Changes to an antibody Fv against a stress-response A/B barrel protein

The target was a stress-response A/B barrel domain-containing protein from Rhizoctonia solani.

Target sequence: MIIHCVLFKINDGDEEYKKKIRAAIEAALRAVPTISKEAEFGPPISLGDSKEYDFALIARFPDRTALDAYAKDPKHEEAKEKVIYPNVKREETIVYDLEYGANSEA

Starting heavy and light variable domains, each numbered sequentially: VH: EVQLVESGGGLVQPGGSLRLSCAASGFTFSDFGMSWVRQAPGKGLEWVSVIYPSGNTYYADSVKGRFTISRHNSKNTLYLQMNSLRAEDTAVYYCARGAFVMDVWGQGTTVTVSS VL: DIVMTQSPSFLSASVGDRVTITCRASQGISIYLAWYQQKPGKAPKLLIYAAGLLESGVPSRFSGSGSGTEFTLTISSLQPEDFATYYCQQSYDVEGKTFGQGTKLEIK

Folding the sequences together gives this model.
């Protein structure tokens, strides 16, 4: 089981305008057929602790094959090019994938 | 109060040049993408150009190579440099806040290209 | 360029009517469609973004729906101040955020 964690810094607008960008990113990524249906999106609870990261995706995948299928999905590439990259600080985006519940040492 | 005020419109001959300005106030200008949209007399809206906060710029095919969008963040001002003007460029030119969607619009400035 | 086609071009209606305006994209644009209202002699005003999300301060009688290539703007009970021209705009293509040709809504 894999948790795919992505942190974005939105580079367009104030807090109210950024809500529009967050909605657009969420809609684009939820439309990707290979994304986990349990994917969750949201801003941080504490802006002071977030290091200026103001939007996150948390998604679960059963294994690395499922994560790779999502990463290569043409709809995921489209979301990145059309919605994400124009509206976020691409070089500061954090991707943190962790594996759990699996016997990675076996 | 968020405000956008366009200026610099006027009468110009075909082949001429004109620079439009948009003065922004009431928000942090450098945080926002900015757009130009025009409307010919009696016609619909036509997207013209956008500048993203990253500095990336894009243009409608009808103006590409002739128009240049730019900004001066410390002056809270958006610009549109229009060169090689044609009669079909005659329109009211609106400044708008936002690259993704345009949530605040100015009142417009009129450009007339005529012999 | 993505071509946005609105229908109808003109609509005549009475106060209290339910009005529906459609916008069709020449290719799939997901939910990246906005609706604007423009009254004579005024600048446009954002109504709806992301196909169905209402801009702050816009009356709840306005609603939007659709995805892919077909979208609708609905006014559930037309008010006198709603007589205007309505434009859709795709925000999918960062290189060309084209508008529909407009729908003029007039008093019957």
């Amino acid at each position: 089981m894999i948790i795919h964690c992505v942190l974005f810094k939105i580079n367009d607008g104030d807090e109210e305008y950024k809500k529009k960008i967050r909605a657009a990113i969420e809609a684009a990524l939820r439309a990707v057929p290979t994304i986990s249906k349990e994917a969750e999106f949201g801003p941080p609870i504490s802006l002071g602790d977030s290091k200026e990261y103001d939007f996150a995706l948390i998604a679960r995948f059963p294994d690395r094959t499922a994560l790779d299928a999502y990463a290569k999905d043409p709809k995921h590439e489209e979301a990145k090019e059309k919605v994400i990259y124009p509206n976020v600080k691409r070089e500061e985006t954090i991707v943190y994938d962790l594996e759990y519940g699996a016997n990675s040492e076996a | 109060e968020v405000q956008l005020v366009e200026s610099g419109g006027g009468l110009v001959q075909p082949g001429g040049s004109l620079r439009l300005s948009c003065a922004a106030s009431g928000f942090t200008f450098s945080d926002f993408g900015m757009s130009w949209v025009r409307q010919a007399p009696g016609k619909g809206l036509e997207w013209v150009s956008v500048i993203y906060p990253s500095g990336n710029t894009y243009y409608a095919d009808s103006v590409k190579g002739r128009f240049t969008i730019s900004r001066h963040n410390s002056k809270n001002t958006l610009y549109l440099q229009m060169n090689s003007l044609r009669a079909e460029d005659t329109a009211v030119y609106y400044c708008a806040r936002g690259a993704f969607v345009m949530d605040v619009w100015g009142q417009g400035t009129t450009v007339t290209v005529s012999s | 360029d993505i071509v946005m086609t609105q229908s109808p071009s003109f609509l005549s209606a009475s106060v209290g009517d339910r009005v529906t305006i459609t916008c069709r994209a020449s290719q799939g644009i997901s939910i990246y469609l906005a609706w604007y209202q423009q009254k004579p002699g005024k600048a446009p005003k954002l109504l709806i973004y992301a196909a169905g999300l209402l801009e702050s301060g816009v009356p709840s009688r306005f609603s939007g729906s659709g995805s892919g290539t077909e979208f609708t703007l609905t006014i559930s009970s037309l008010q006198p101040e709603d007589f205007a021209t309505y434009y859709c705009q795709q925000s999918y293509d960062v290189e060309g955020k084209t508008f529909g040709q407009g729908t003029k809504l007039e008093i019957k």

All structures and binding effects described here were predicted by computation, and none was measured.

Design 1. Heavy F32Y and heavy V101I were evaluated together, and the predicted effect on binding was unfavorable. In CDR-H1, the new hydroxyl allowed hydrogen bonds to the side chain and backbone of target D14, while in CDR-H3, isoleucine kept valine's contacts with target Y17 and K20. Elsewhere, heavy F100 and light Y32 lost hydrogen bonds to target Y17 and A24, respectively, perhaps outweighing the gains. Neither change was kept.

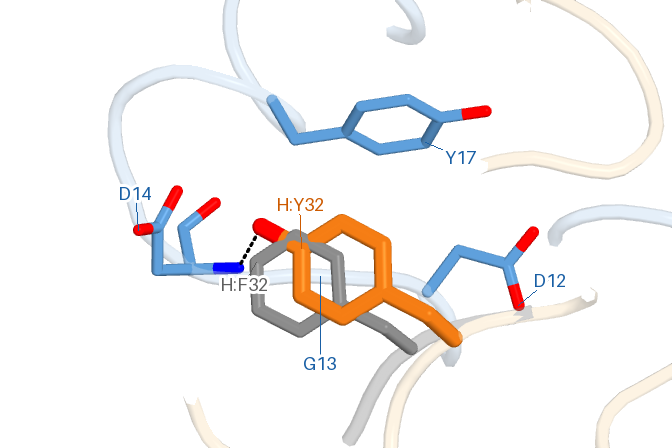
Heavy F32Y beside target D12, G13, D14 and Y17, with the old side chain gray, the new one orange and target residues blue. Throughout, dashed lines are the polar contacts of just the one model drawn; the text follows the consensus of the predictions, so the two can differ.

Design 2. Heavy V101W with light I31W left the predicted hold on the target far looser than the starting design's. The original side chains had rested against a target helix, valine on Y17 and K20 and the CDR-L1 isoleucine on A27. The variant could not be placed reliably, possibly because one or both tryptophans were too bulky.

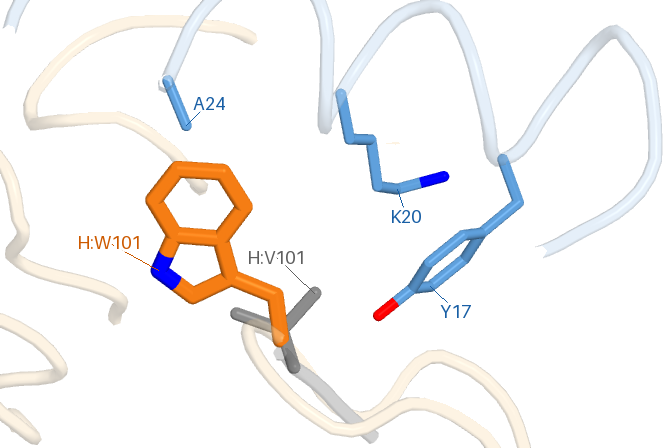
Heavy V101W with target Y17, K20 and A24.

Design 3. The variant with heavy D103E and light D93T was a worse predicted binder than the starting design. The longer glutamate in CDR-H3 stayed against target Y17 and formed a salt bridge with target K20, but heavy V101 lost its packing on Y17. Light position 93 only grazed target K82 either way. The added charge pair was not enough.

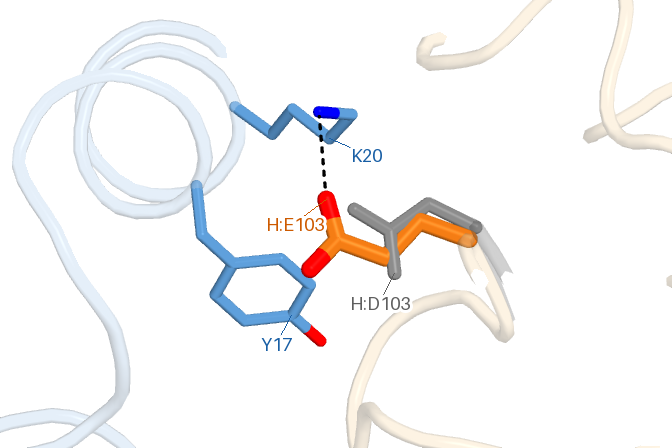
Heavy D103E with target Y17 and K20.

Design 4. The binder with heavy F32V and heavy Y52F was expected to bind far less avidly than the starting design. The first change removed a ring lying across target G13, D14 and Y17, and the second removed the hydroxyl from a CDR-H2 ring touching target P86. No dependable binding arrangement emerged, so the cause remained unclear.

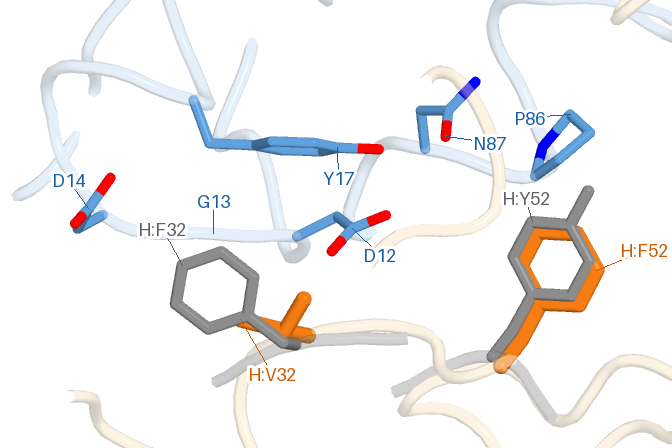
Heavy F32V and Y52F, laid onto the earlier design's pose, with target D12, G13, D14, Y17, P86 and N87.

Design 5. After heavy F32Y, P53K and V101I and light G52A, modelled binding moved upward from the start. Heavy Y32 again hydrogen-bonded to target D14. In CDR-H2, lysine kept proline's contact with target D12 and added a hydrogen bond to the backbone of target N11, and its positive charge plausibly suited this acidic loop. Heavy F100 shifted from target Y17 and A24 toward V83 and N87, and heavy D103 paired with target K20.

Light position 52 made no lasting contact, but only it and heavy K53 separated this variant from design 1, so one or both made the difference. All four changes were carried forward in the best design so far.

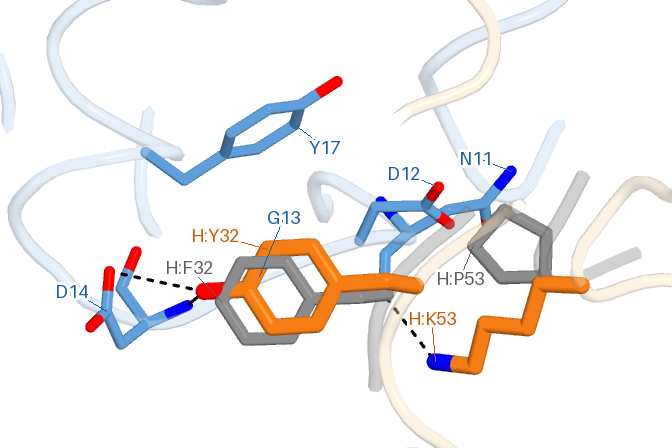
Heavy F32Y and P53K with target N11, D12, G13, D14 and Y17.

Design 6. For heavy F100Y with light Y49D, the computed verdict against design 5 was strongly unfavorable. Heavy F100 had packed against target V83 and N87, and light Y49, in the framework, against target K20. Aspartate might seem a natural partner for lysine, but the complex could not be modelled with confidence. Losing the light-chain ring or pushing a hydroxyl into a partly nonpolar site could each have been responsible.

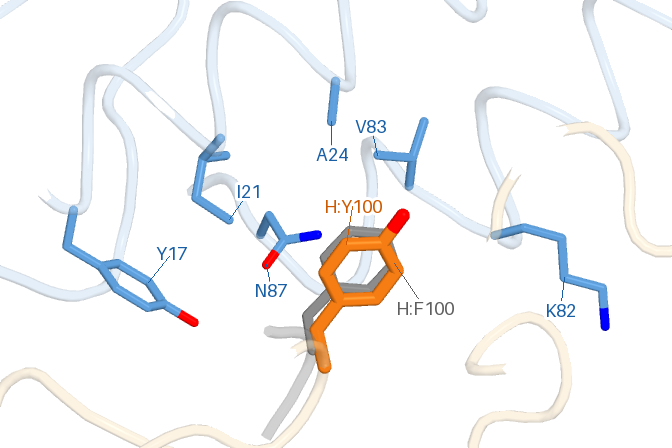
Heavy F100Y, laid onto the earlier design's pose, with target Y17, I21, A24, K82, V83 and N87.

Design 7. Heavy Y32H and light Y32E left the modelled grip much looser than in the best design so far. Histidine kept the hydrogen bond to the backbone of target D14 but lost the one to its side chain, along with the packing on target Y17. The light-chain tyrosine had covered target A28, K82 and V83, whereas glutamate retained only V83 and formed no salt bridge with K82. This largely nonpolar patch probably preferred a ring to a charge.

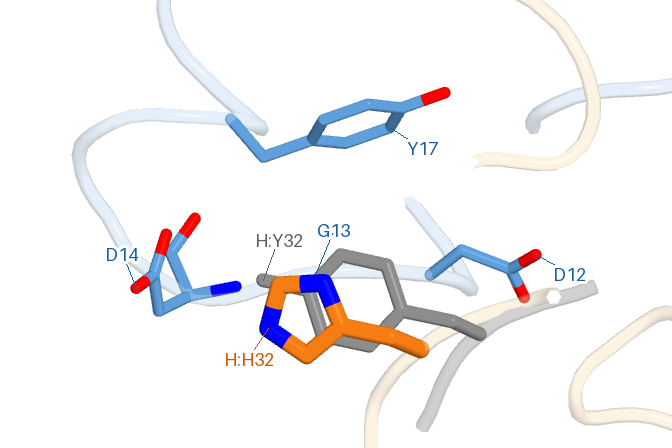
Heavy Y32H with target D12, G13, D14 and Y17.

Design 8. The variant with heavy Y32V and light S30N was predicted to be a poorer binder than design 5. Asparagine in CDR-L1 hydrogen-bonded to target E78, which serine had only brushed. Valine, however, gave up target G13 and D14 and touched only Y17. Heavy D31 and G33 also lost their backbone hydrogen bonds, and heavy D31 came close to the like-charged target D12. The short side chain may have left CDR-H1 poorly seated.

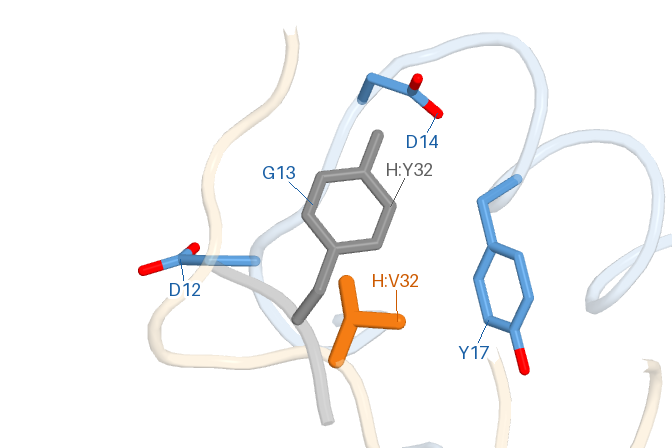
Heavy Y32V with target D12, G13, D14 and Y17.

Design 9. With heavy Y32F and I101V, both returns to starting residues, the binder was expected to bind much less avidly than design 5. Phenylalanine packed on target G13, D14 and Y17 but lacked the hydroxyl for hydrogen bonding. Valine matched isoleucine's contacts, while heavy F100 moved from target V83 and N87 back to Y17 and A24. The tyrosine and isoleucine pair, unhelpful in design 1, thus appeared valuable alongside heavy K53 and light A52.

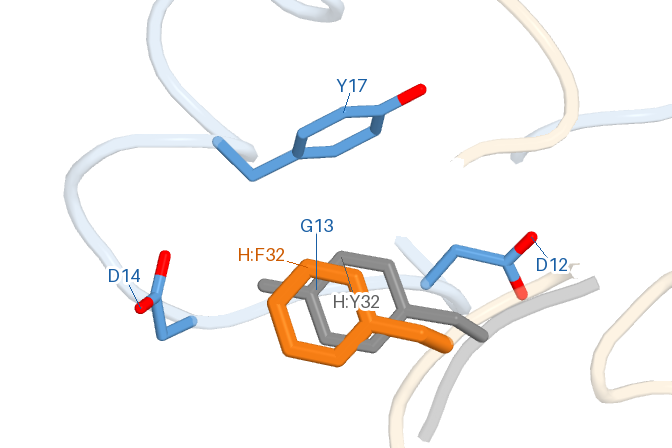
Heavy Y32F with target D12, G13, D14 and Y17.

Design 10. After heavy D31L, Y32M and D103Y and light Y92K, computed binding fell far below that of design 5. The original heavy residues had supplied hydrogen bonds to target G13 and D14 and the salt bridge to target K20. Light Y92, in CDR-L3, had hydrogen-bonded to target E78 and packed against E78 and K82. With so much altered, no trustworthy complex resulted, and no single change could be blamed.

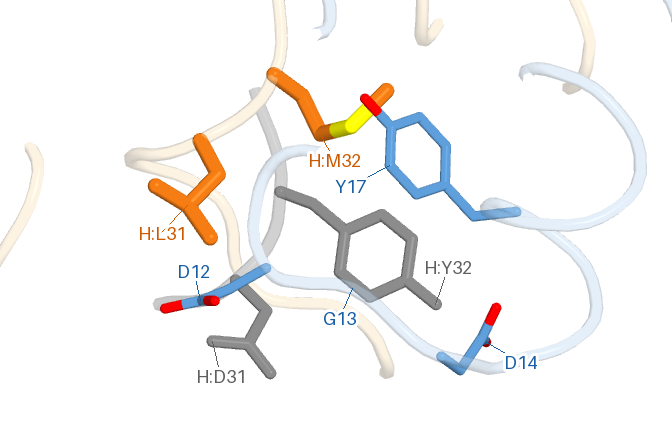
Heavy Y32M and D31L with target D12, G13, D14 and Y17.

Design 11. Heavy I101P with light Y32W was assessed against design 5, and the prediction was strongly unfavorable. The variant's position on the target was uncertain. Proline has no amide hydrogen and restricts the main chain, so it may have disrupted the backbone hydrogen bond from heavy position 101 to target Y17. Tryptophan may also have crowded target A28, K82 and V83, where tyrosine had fitted.

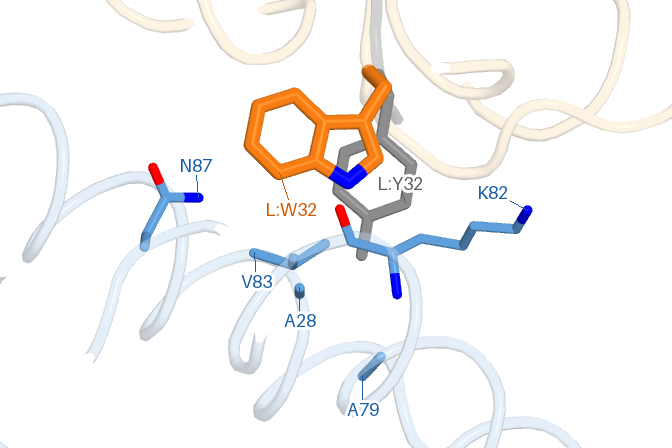
Light Y32W with target A28, A79, K82, V83 and N87.

Design 12. Heavy M102E and light S30A left the predicted hold tighter than in design 5. Heavy position 102, in CDR-H3, had no consistent target contact before or after, and alanine, like serine, merely skimmed target E78. The benefit may have been indirect, since heavy F100 regained its backbone hydrogen bond to target Y17 and packed against target I21, while heavy Y32 added packing on target D14. Both changes joined the best design so far.

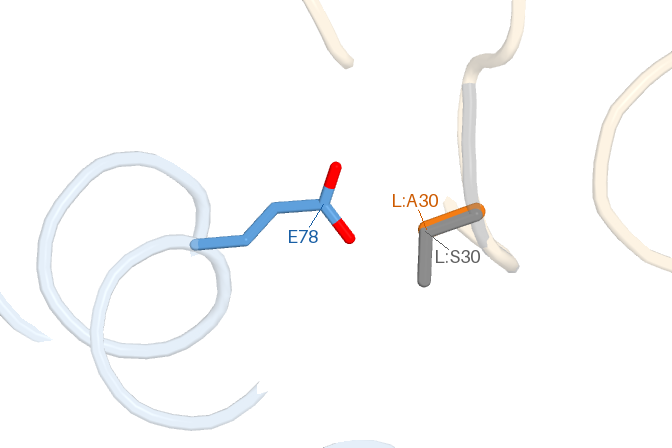
Light S30A with target E78.

Design 13. The variant with heavy D31E and A99V was a worse modelled binder than design 12. Glutamate preserved the backbone hydrogen bond to target G13 but no longer packed against it. In CDR-H3, alanine had lightly touched target D12 and Y17, and valine brushed only Y17. The larger side chains may have displaced their neighbors, as heavy Y32 and K53 lost packing on target D14 and D12, and heavy F100 lost its bond to Y17.

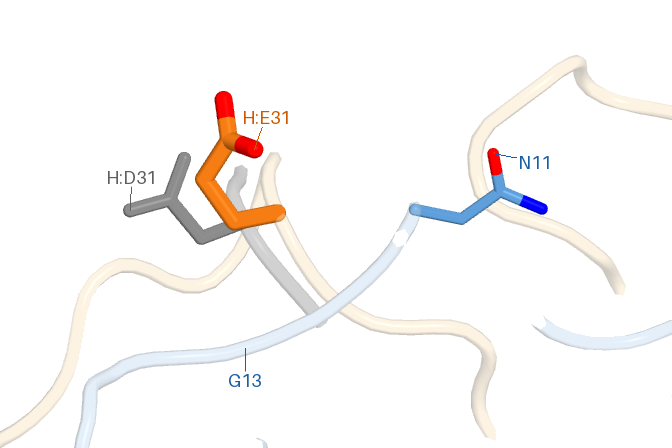
Heavy D31E with target N11 and G13.

Design 14. The binder with light S91N and G96Q, both in CDR-L3, was expected to bind more avidly than design 12. Neither original residue had steadily engaged the target. Asparagine made only glancing contact with target K82, glutamine made no lasting contact, and heavy I101 lost its packing on target Y17 and K20. The contacts did not explain the improvement. Both changes were retained in the best design so far.

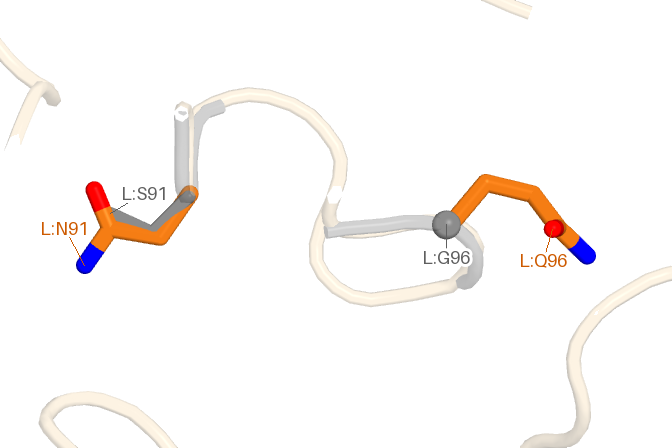
Light S91N and G96Q, with no target residue near enough to be drawn.

Design 15. After heavy I101F and light Y32L, predicted binding dropped steeply from design 14. Phenylalanine kept the backbone hydrogen bond to target Y17 and added packing on target K20, I21 and A24. Leucine held target K82 and V83 but lost A28. The extra packing did not rescue the pair, perhaps because the new ring crowded the helix or leucine covered its patch less well than tyrosine.

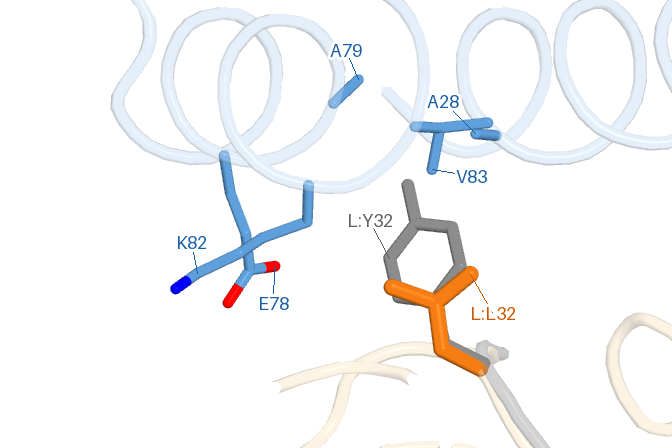
Light Y32L with target A28, E78, A79, K82 and V83.

Design 16. For heavy A99K with light Y92W, the computed verdict against design 14 was strongly unfavorable. Where alanine had made only faint contact, lysine formed a salt bridge with target D12 and hydrogen bonds to target N11 and the P86 backbone. Tryptophan still packed on target E78 and K82 but exchanged the hydrogen bond to E78 for a backbone one with K82. Heavy F100 lost target Y17 and I21, and heavy Y32 lost packing on target D14, suggesting that the new bonds came at the expense of the surrounding fit.

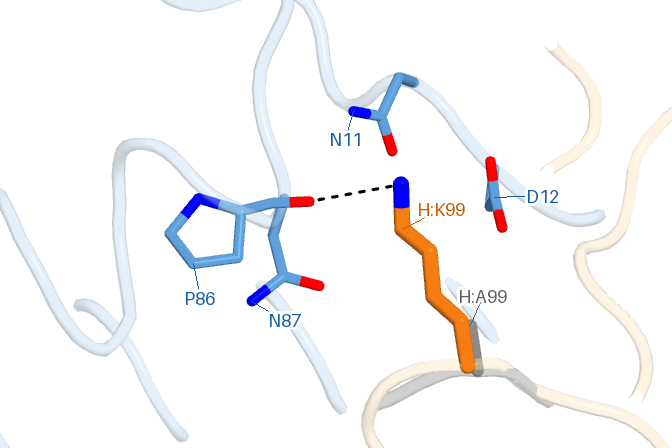
Heavy A99K with target N11, D12, P86 and N87.

Design 14 was the best overall, with a confidently modelled interface and far better predicted binding than the start. It carried heavy F32Y, P53K, V101I and M102E and light S30A, G52A, S91N and G96Q.

Final sequences: VH: EVQLVESGGGLVQPGGSLRLSCAASGFTFSDYGMSWVRQAPGKGLEWVSVIYKSGNTYYADSVKGRFTISRHNSKNTLYLQMNSLRAEDTAVYYCARGAFIEDVWGQGTTVTVSS VL: DIVMTQSPSFLSASVGDRVTITCRASQGIAIYLAWYQQKPGKAPKLLIYAAALLESGVPSRFSGSGSGTEFTLTISSLQPEDFATYYCQQNYDVEQKTFGQGTKLEIK

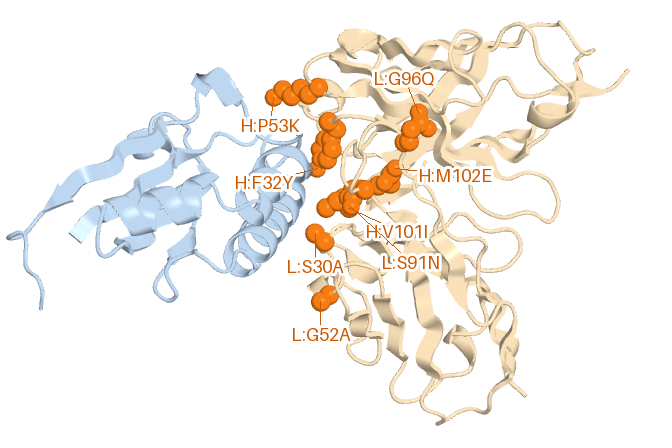
The final complex, with the target pale blue, the binder pale orange and side chains that differ from the start as orange spheres.

At the target's N11 to D14 loop, the predictions favored a hydrogen-bonding tyrosine at heavy 32 together with lysine at heavy 53, supported by backbone bonds from heavy D31 and G33. Along the target's Y17 to A28 helix, they favored phenylalanine at heavy 100, a moderate aliphatic side chain at heavy 101, and the acidic heavy D103 and light E55 around K20, with light Y49 packed alongside. Around target E78, K82 and V83, they favored tyrosines at light 32 and 92.

Because changes always came in groups, these preferences remained inferences. The predictions argued against replacing the interface tyrosines, enlarging heavy A99, or putting an aromatic residue or proline at heavy 101. New salt bridges and hydrogen bonds were no guarantee of better predicted binding, particularly when neighboring contacts were lost.